Mutating a minibinder against a cotton pentatricopeptide repeat protein

The target was a pentatricopeptide repeat-containing protein from Gossypium, possibly a single domain of it.

Target sequence: MACAKLGILKLERIFHELSVNGLKPDVYTYVIMINGFCKEGLPDEAYQLFRSMGDNDCLPDRRCYNVIIQGYL

Starting binder sequence: NNRANYTPEEREELKDYDRNFKSIEKLFAKAIKAGDTKRAARLLDIYIRLAKHAGVKEEKLAGLEPEKMSLDELTEALAYLKRVVKEFMN

Computed backbone of the complex, before any changes:
């Protein structure tokens, strides 16, 4: 529980750092974040992040679908 | 449409999509049985997006707004989409 939350905070910092440097997250970064939110029991956050991928020119691939679907198990 | 025109690689991709569709369908059934409208709506939204990603024509998916649907409407929508996906995969 606590270790997973620290992992999510680290990933959120990575997203912020990318944004500050004018970079956009790639699909791999989204997959990690979505999986992290699911494992933390934060499915609302995982779903919202999944929905937001198009806003950052990232089209979900099969990995994204596997992660979001598994998170709803 | 003629399904014989798919390459072997394309047919393997469609089998992977089919596995994910079936997984969503199972989770959806659980959500419906639990009366979890929010979860069922999100699963339907993911199903629609996966269908678009697989190549299902948007006109067959138009007008579906899962977040505005009742549990009964969600059930009917998935039944429709299962038929659409089945025809696409055939």
């Amino acid at each position: 529980m606590a270790c997973a939350k620290l992992g999510i905070l680290k990933l959120e910092r990575i997203f912020h750092e990318l944004s500050v440097n004018g970079l956009k997250p790639d699909v791999y970064t989204y997959v990690i974040m979505i999986n992290g939110f699911c494992k933390e029991g934060l499915p609302d956050e995982a779903y919202q992040l999944f929905r937001s991928m198009g806003d950052n020119d990232c089209l979900p691939d099969r990995r994204c679908y596997n992660v979001i679907i598994q998170g709803y198990l | 449409n003629n399904r014989a025109n798919y390459t072997p690689e394309e047919r393997e991709e469609l089998k992977d999509y089919d596995r994910n569709f079936k997984s969503i369908e199972k989770l959806f059934a659980k959500a419906i049985k639990a009366g979890d409208t929010k979860r069922a709506a999100r699963l339907l939204d993911i199903y629609i997006r996966l269908a678009k990603h697989a190549g299902v024509k948007e006109e067959k998916l138009a007008g579906l707004e899962p977040e505005k649907m009742s549990l009964d409407e969600l059930t009917e929508a998935l039944a429709y989409l299962k038929r659409v996906v089945k025809e696409f995969m055939n």

All structures and outcomes here are computed predictions, and none has been checked by experiment.

The first round made R39H+R49I in binder helix 2. Arg39 had touched target Tyr72 and hydrogen-bonded to its backbone, while Arg49 lay against target Phe50, Arg51 and Tyr65. The variant ranked far worse and could not be placed reliably on the target. Both replacements were shorter and may have lacked the necessary reach. The starting design remained the current lead.

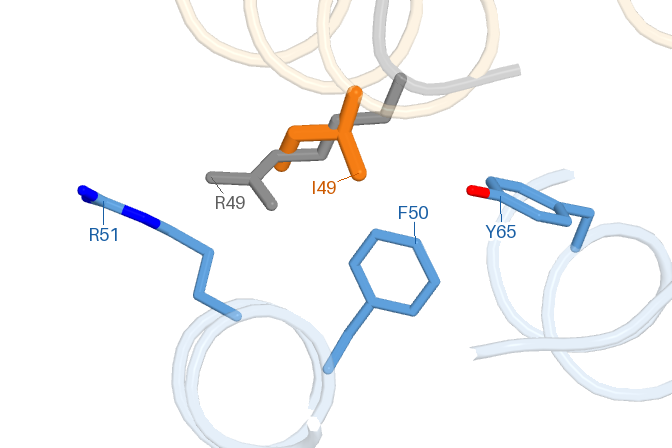
R49I near target Phe50, Arg51 and Tyr65, with the old side chain gray, the new one orange and target residues blue. Each close-up shows one of several predicted models, with close polar atoms joined by dashes; the text counts only contacts that most of the models share.

Round 2 tried D45K+I46V, also in helix 2. Asp45 had a hydrogen bond to target Tyr47 and a salt bridge to target Arg51, and Ile46 sat among target Tyr47, Tyr65, Ile68 and Tyr72. The calculation strongly disfavored the pair. No dependable pose emerged, perhaps because lysine faced a like charge and valine underfilled the hydrophobic patch.

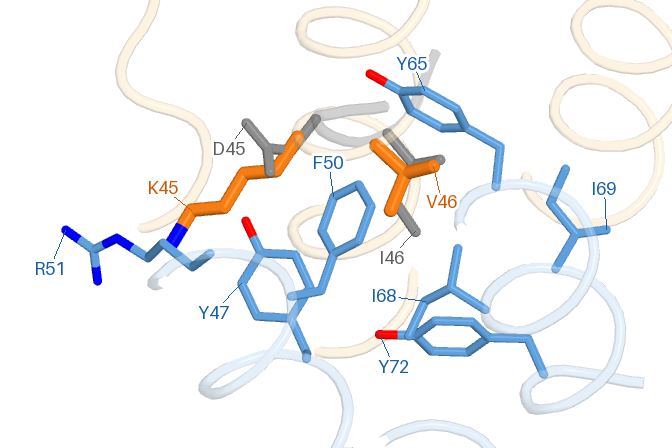
I46V and D45K with target Tyr47, Arg51, Tyr65, Ile68 and Tyr72.

In round 3, N20S+I46M changed that same isoleucine and helix 1's Asn20, which had hydrogen-bonded to target Asn66 and touched target Ile69. Predicted binding was greatly reduced. Ser20 kept the hydrogen bond but lost Ile69, and Met46 no longer met target Tyr65 or Tyr72. Thinner packing from both helices was the likely cause.

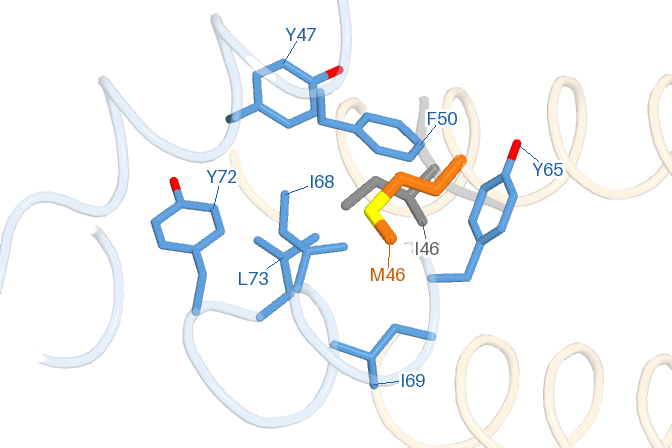
I46M among target Tyr47, Tyr65, Ile68 and Tyr72.

Round 4 introduced D16E+S23L in helix 1, where Asp16 had only grazed target Arg62 and Ser23 had hardly reached target Ile69. This design ranked better and became the current lead. Glu16 formed a salt bridge with Arg62 and a hydrogen bond to target Asn66, Leu23 rested on Ile69, and binder Glu13 also met Arg62. Each longer side chain seemed to close a gap with suitable chemistry, though their contributions could not be separated.

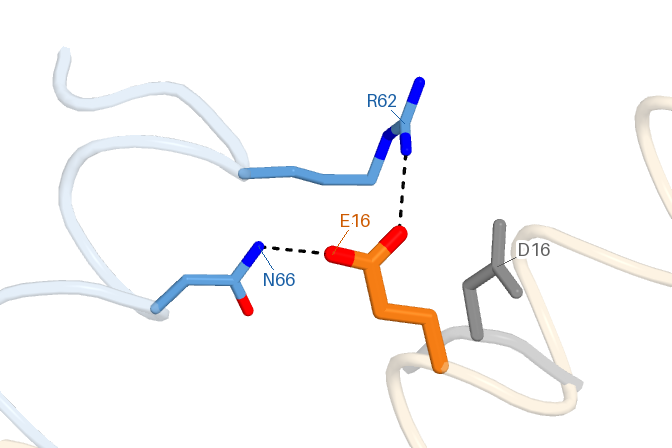
D16E beside target Arg62 and Asn66.

R39K+H53N followed in round 5, at opposite ends of helix 2's contact surface. Arg39 had engaged target Tyr72, and His53 had touched target Asp61 and Tyr65 and hydrogen-bonded to the backbone of target Pro60. Predicted binding was essentially unchanged, and the current lead stayed. Lys39 touched Tyr72 without the hydrogen bond, while Asn53 kept Pro60 and Tyr65 but lost Asp61. The lost contacts were apparently dispensable.

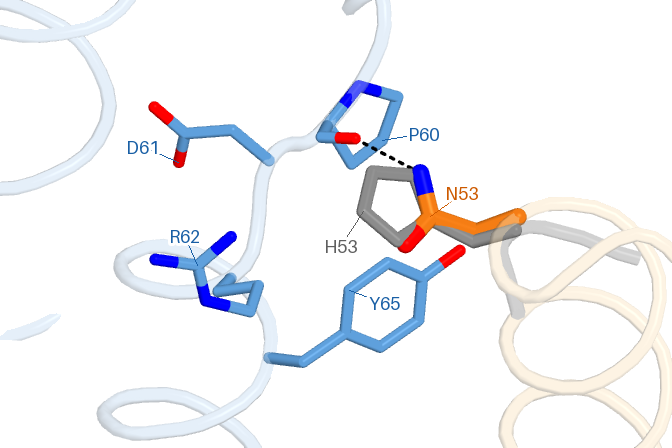
H53N near target Pro60, Asp61 and Tyr65.

Round 6 made Y17F+I24R in helix 1. Tyr17 had leaned on target Arg62, and Ile24 on target Ile69. The pair was predicted to destabilize the complex severely, leaving no trustworthy pose. A charged arginine against a hydrophobic residue was a plausible cause, although the lost tyrosine hydroxyl could also have mattered.

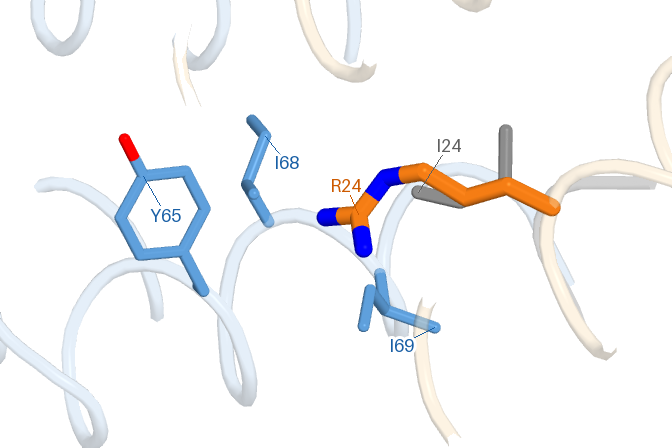
I24R with target Tyr65, Ile68 and Ile69.

Round 7 combined E13D+E16H+L27E along helix 1. Both glutamates had formed salt bridges with target Arg62, Glu16 also bonded to target Asn66, and Leu27 covered target Tyr72 and Leu73. The result ranked worse. Asp13 kept its salt bridge, but His16 retained only packing on Arg62, and Glu27 lost Tyr72. Removing polar bonds while putting charge on a nonpolar surface probably accounted for the decline.

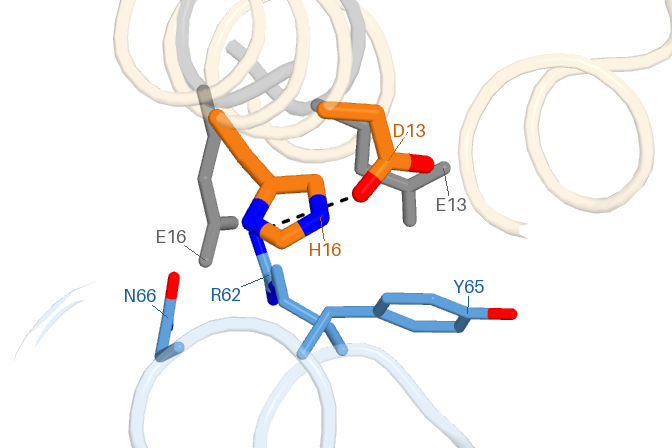
E16H and E13D near target Arg62 and Asn66.

In round 8, R39S+L50I altered helix 2, where Arg39 had bonded to the backbone of target Tyr72 and Leu50 had rested on target Tyr65. The calculation disfavored this heavily. Both new residues still touched their partners, but that hydrogen bond disappeared, as did binder contacts from Glu16 to target Asn66, Tyr17 to target Arg62 and Ile46 to Tyr65. Since Lys39 had managed without the bond, a wider shift in fit seemed the likelier explanation.

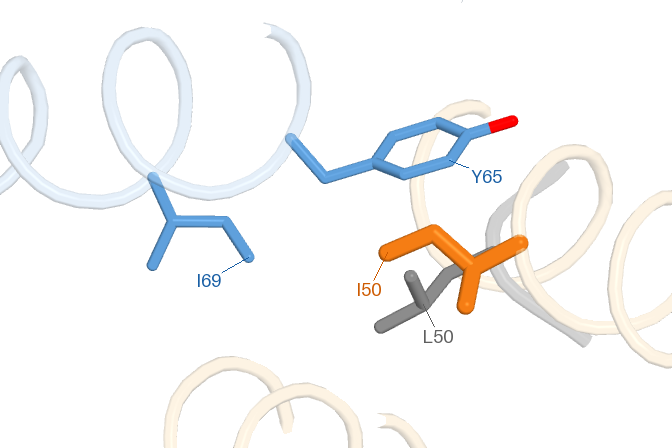
L50I beside target Tyr65 and Ile69.

Round 9 tested N20Q+I46E. Asn20 had contacted target Asn66 and Ile69, and Ile46 occupied the target's tyrosine-rich patch. Predicted binding fell sharply, and the pose was uncertain. Burying a carboxylate in that patch would be costly, though the longer Gln20 may have contributed.

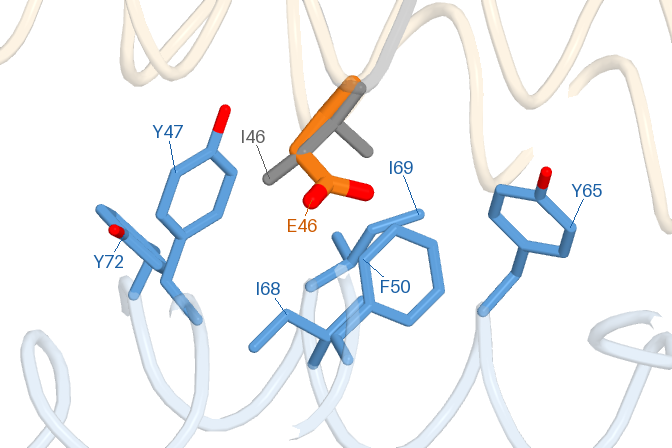
I46E, overlaid on the earlier design's pose, with target Tyr47, Tyr65, Ile68 and Tyr72.

Round 10 made L23I+R42E. Leu23 had touched target Ile69, while Arg42 in helix 2 lay on target Tyr47 and formed a salt bridge with target Asp44. The variant ranked about level with the current lead and was not kept. Ile23 additionally reached target Leu73, and Glu42 hydrogen-bonded to target Tyr72 but sat near Asp44's like charge. Gains may have offset losses, or the salt bridge may have mattered little.

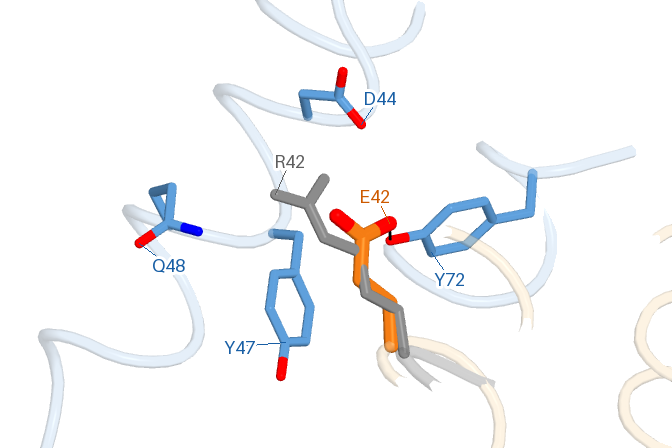
R42E near target Asp44, Tyr47 and Tyr72.

Round 11 brought together E16N+I46V+L50D. Glu16 had engaged target Arg62 and Asn66, and both Ile46 and Leu50 had lain against target Tyr65. Substantial destabilization of the complex was predicted. The binder had no well-defined placement, plausibly because it had lost a favorable charge, shrunk a central side chain and put an acid against an aromatic ring.

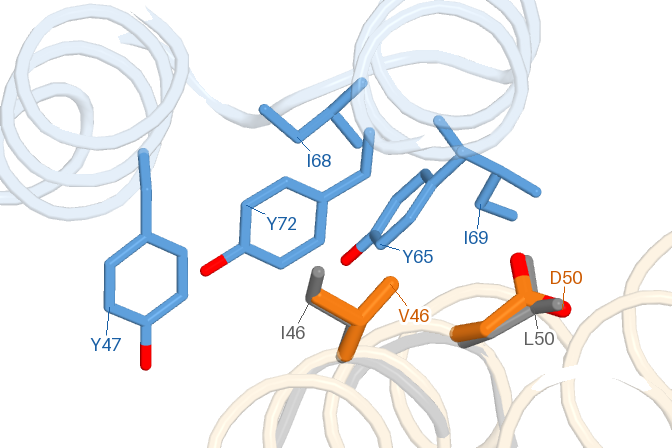
I46V and L50D with target Tyr47, Tyr65, Ile68 and Tyr72.

Round 12 applied Y17D+L27I to helix 1. Tyr17 had touched target Arg62, and Leu27 had covered target Tyr72 and Leu73. Predicted binding improved, making this the current lead. Asp17 formed a salt bridge with Arg62, whose backbone also bonded to binder Glu13, and Ile27 kept the leucine's partners. Binder Glu16 lost its salt bridge, and binder His53 its bond to target Pro60. The acids may have suited Arg62 better in this arrangement, but neither mutation was tested alone.

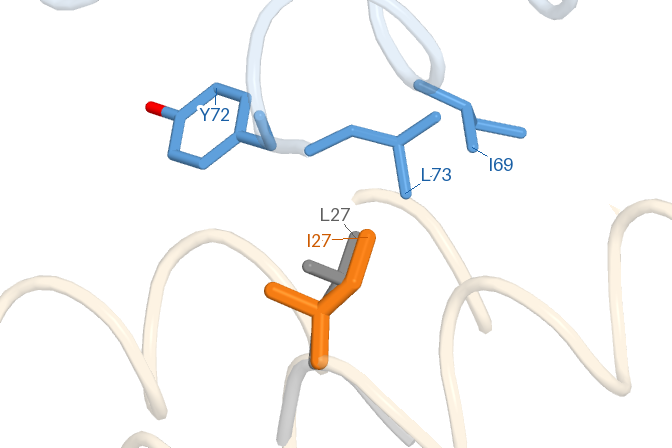
L27I against target Tyr72 and Leu73.

In round 13, D17E+L50P changed the new partner of target Arg62 and the leucine on target Tyr65. It ranked far worse, with no credible pose. Proline probably disrupted helix 2, so little could be learned about Glu17.

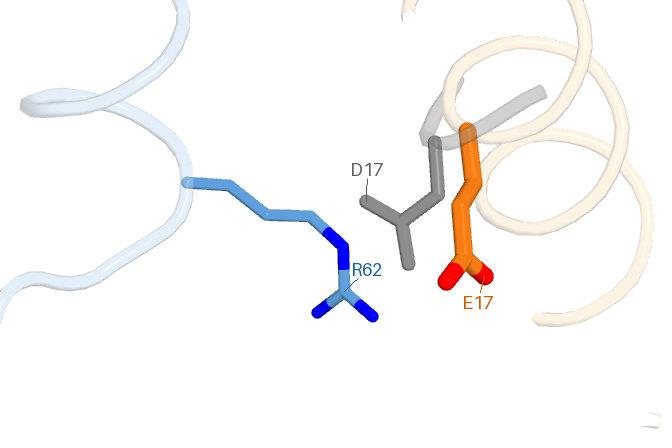
D17E, overlaid on the earlier design's pose, beside target Arg62.

Round 14 made R49S+L50V. Both old residues had touched target Tyr65, and Arg49 also lay by target Phe50 and the like-charged Arg51. The calculation disfavored the pair. Ser49 left Arg51 but kept Phe50 and the backbone hydrogen bond to Tyr65. Val50 still touched Tyr65, whereas binder Ile46 no longer did. Poorer coverage of that ring may have outweighed any relief from repulsion.

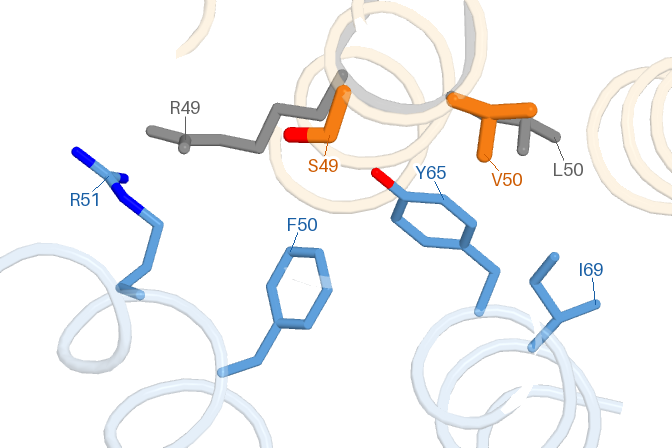
R49S and L50V with target Phe50, Arg51 and Tyr65.

Round 15 tried R42F+H53F+L71S. Arg42 had paired with target Asp44 and touched target Tyr47 and Tyr72, and His53 lay against target Asp61, Arg62 and Tyr65. Leu71, in helix 3, had no lasting target contact. The set was predicted to stabilize the complex and became the current lead. Phe42 rested on Asp44 and Tyr47, Phe53 kept the histidine's neighbors, and binder Arg39 replaced Arg42 and Lys38 as Asp44's salt-bridge partner. Nonpolar rings beside the target's tyrosines may have helped, though no mutation could be credited individually.

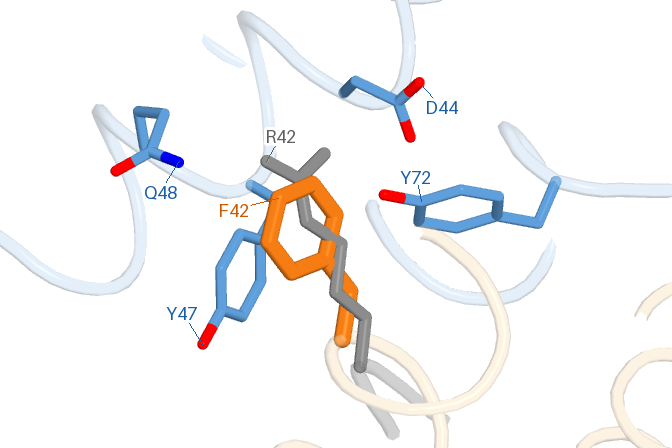
R42F near target Asp44, Tyr47 and Tyr72.

Round 16 introduced R3K+I27A+K60D. Ile27 had covered target Tyr72 and Leu73, while the binder's loop residues Arg3 and Lys60 made no persistent target contact. Predicted binding was much reduced. Ala27 only brushed Leu73, binder Arg39 lost its salt bridge to target Asp44, and binder Ile46 left target Tyr65. Alanine was probably too small for this patch.

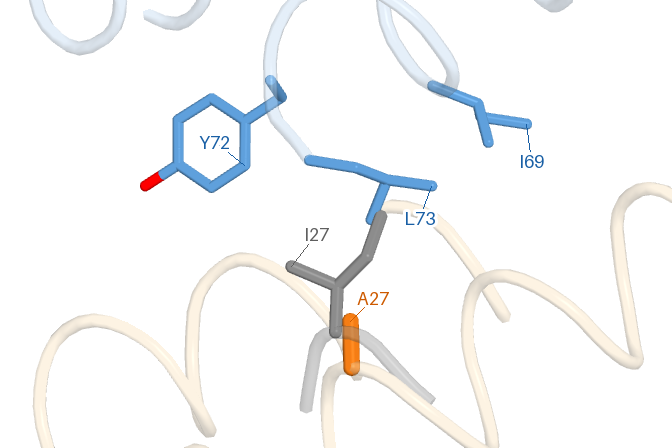
I27A with target Ile69, Tyr72 and Leu73.

Round 17 made R3K+I27A, changing the same loop arginine and the isoleucine over target Tyr72 and Leu73. It ranked worse than the current lead, though less severely than the previous variant. Ala27 again scarcely reached Leu73, and binder Ile46 lost target Tyr65 and Tyr72, consistent with a need for bulk at position 27. The comparison suggested that K60D had carried an extra cost, which the contacts did not explain.

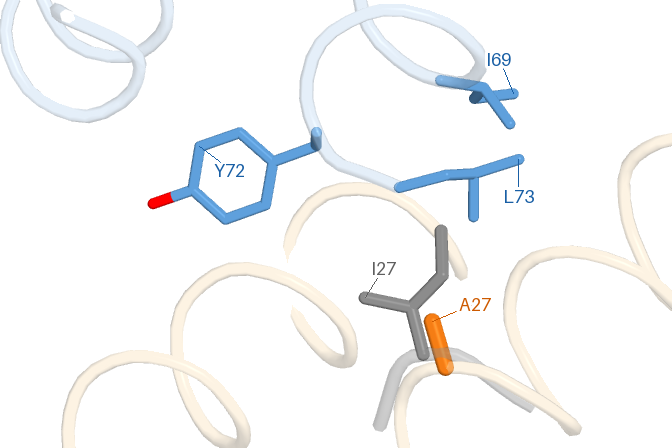
I27A beside target Tyr72 and Leu73.

Round 18 tested I46L+L50I. Ile46 had spanned target Tyr47, Tyr65, Ile68, Ile69 and Tyr72, and Leu50 touched Tyr65. The swap was strongly disfavored by the calculation. Leu46 gained target Phe50 but lost Tyr47, Ile69 and Tyr72. Ile50 reached Ile69, and binder Arg49 lost its backbone bond to Tyr65. With composition unchanged, side-chain shape was the likely problem.

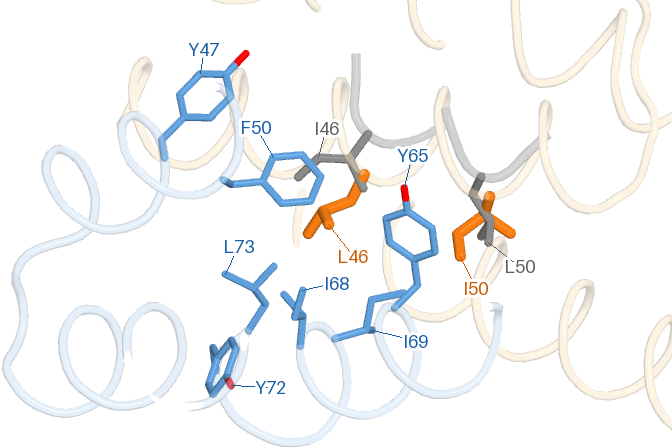
I46L and L50I with target Tyr47, Phe50, Tyr65, Ile69 and Tyr72.

The best design was the one from round 15, carrying D16E+Y17D+S23L+L27I+R42F+H53F+L71S. It ranked far better than the start and had a confidently predicted interface.

Final binder sequence: NNRANYTPEEREELKEDDRNFKLIEKIFAKAIKAGDTKRAAFLLDIYIRLAKFAGVKEEKLAGLEPEKMSSDELTEALAYLKRVVKEFMN

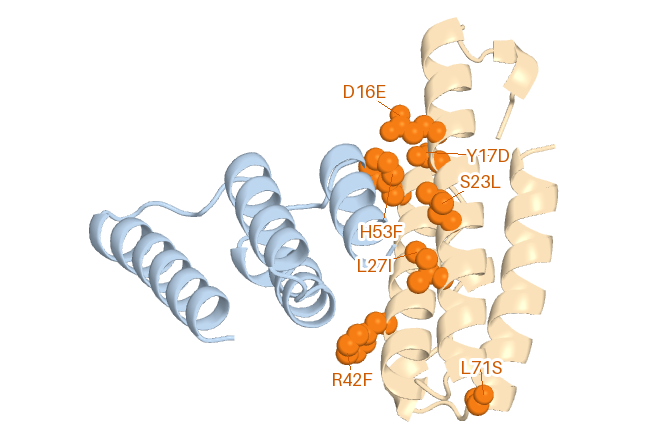
The whole final complex, with the target pale blue, the binder pale orange and side chains that differ from the start as orange spheres.

The predictions favored a closely fitted hydrophobic center, with binder Ile46 among target Tyr47, Tyr65, Ile68, Ile69 and Tyr72, and binder Leu50 on Tyr65. Every variant that changed either position ranked lower, although each carried other mutations. Sizable aliphatic residues at binder positions 23, 24 and 27 suited target Ile69, Tyr72 and Leu73, supported by binder Leu43. Phenylalanines at binder positions 42 and 53 fitted beside target Tyr47 and Tyr65.

Around this center, the calculations favored acids at binder positions 13, 16 and 17 near target Arg62, with Glu16 and Asn20 hydrogen-bonding to target Asn66. They also favored keeping binder Asp45 by target Tyr47 and long side chains at binder positions 39 and 49. The mutations to avoid, by these predictions, were those that put charge on the hydrophobic surface, shrank or reshaped the central side chains, or placed proline within helix 2.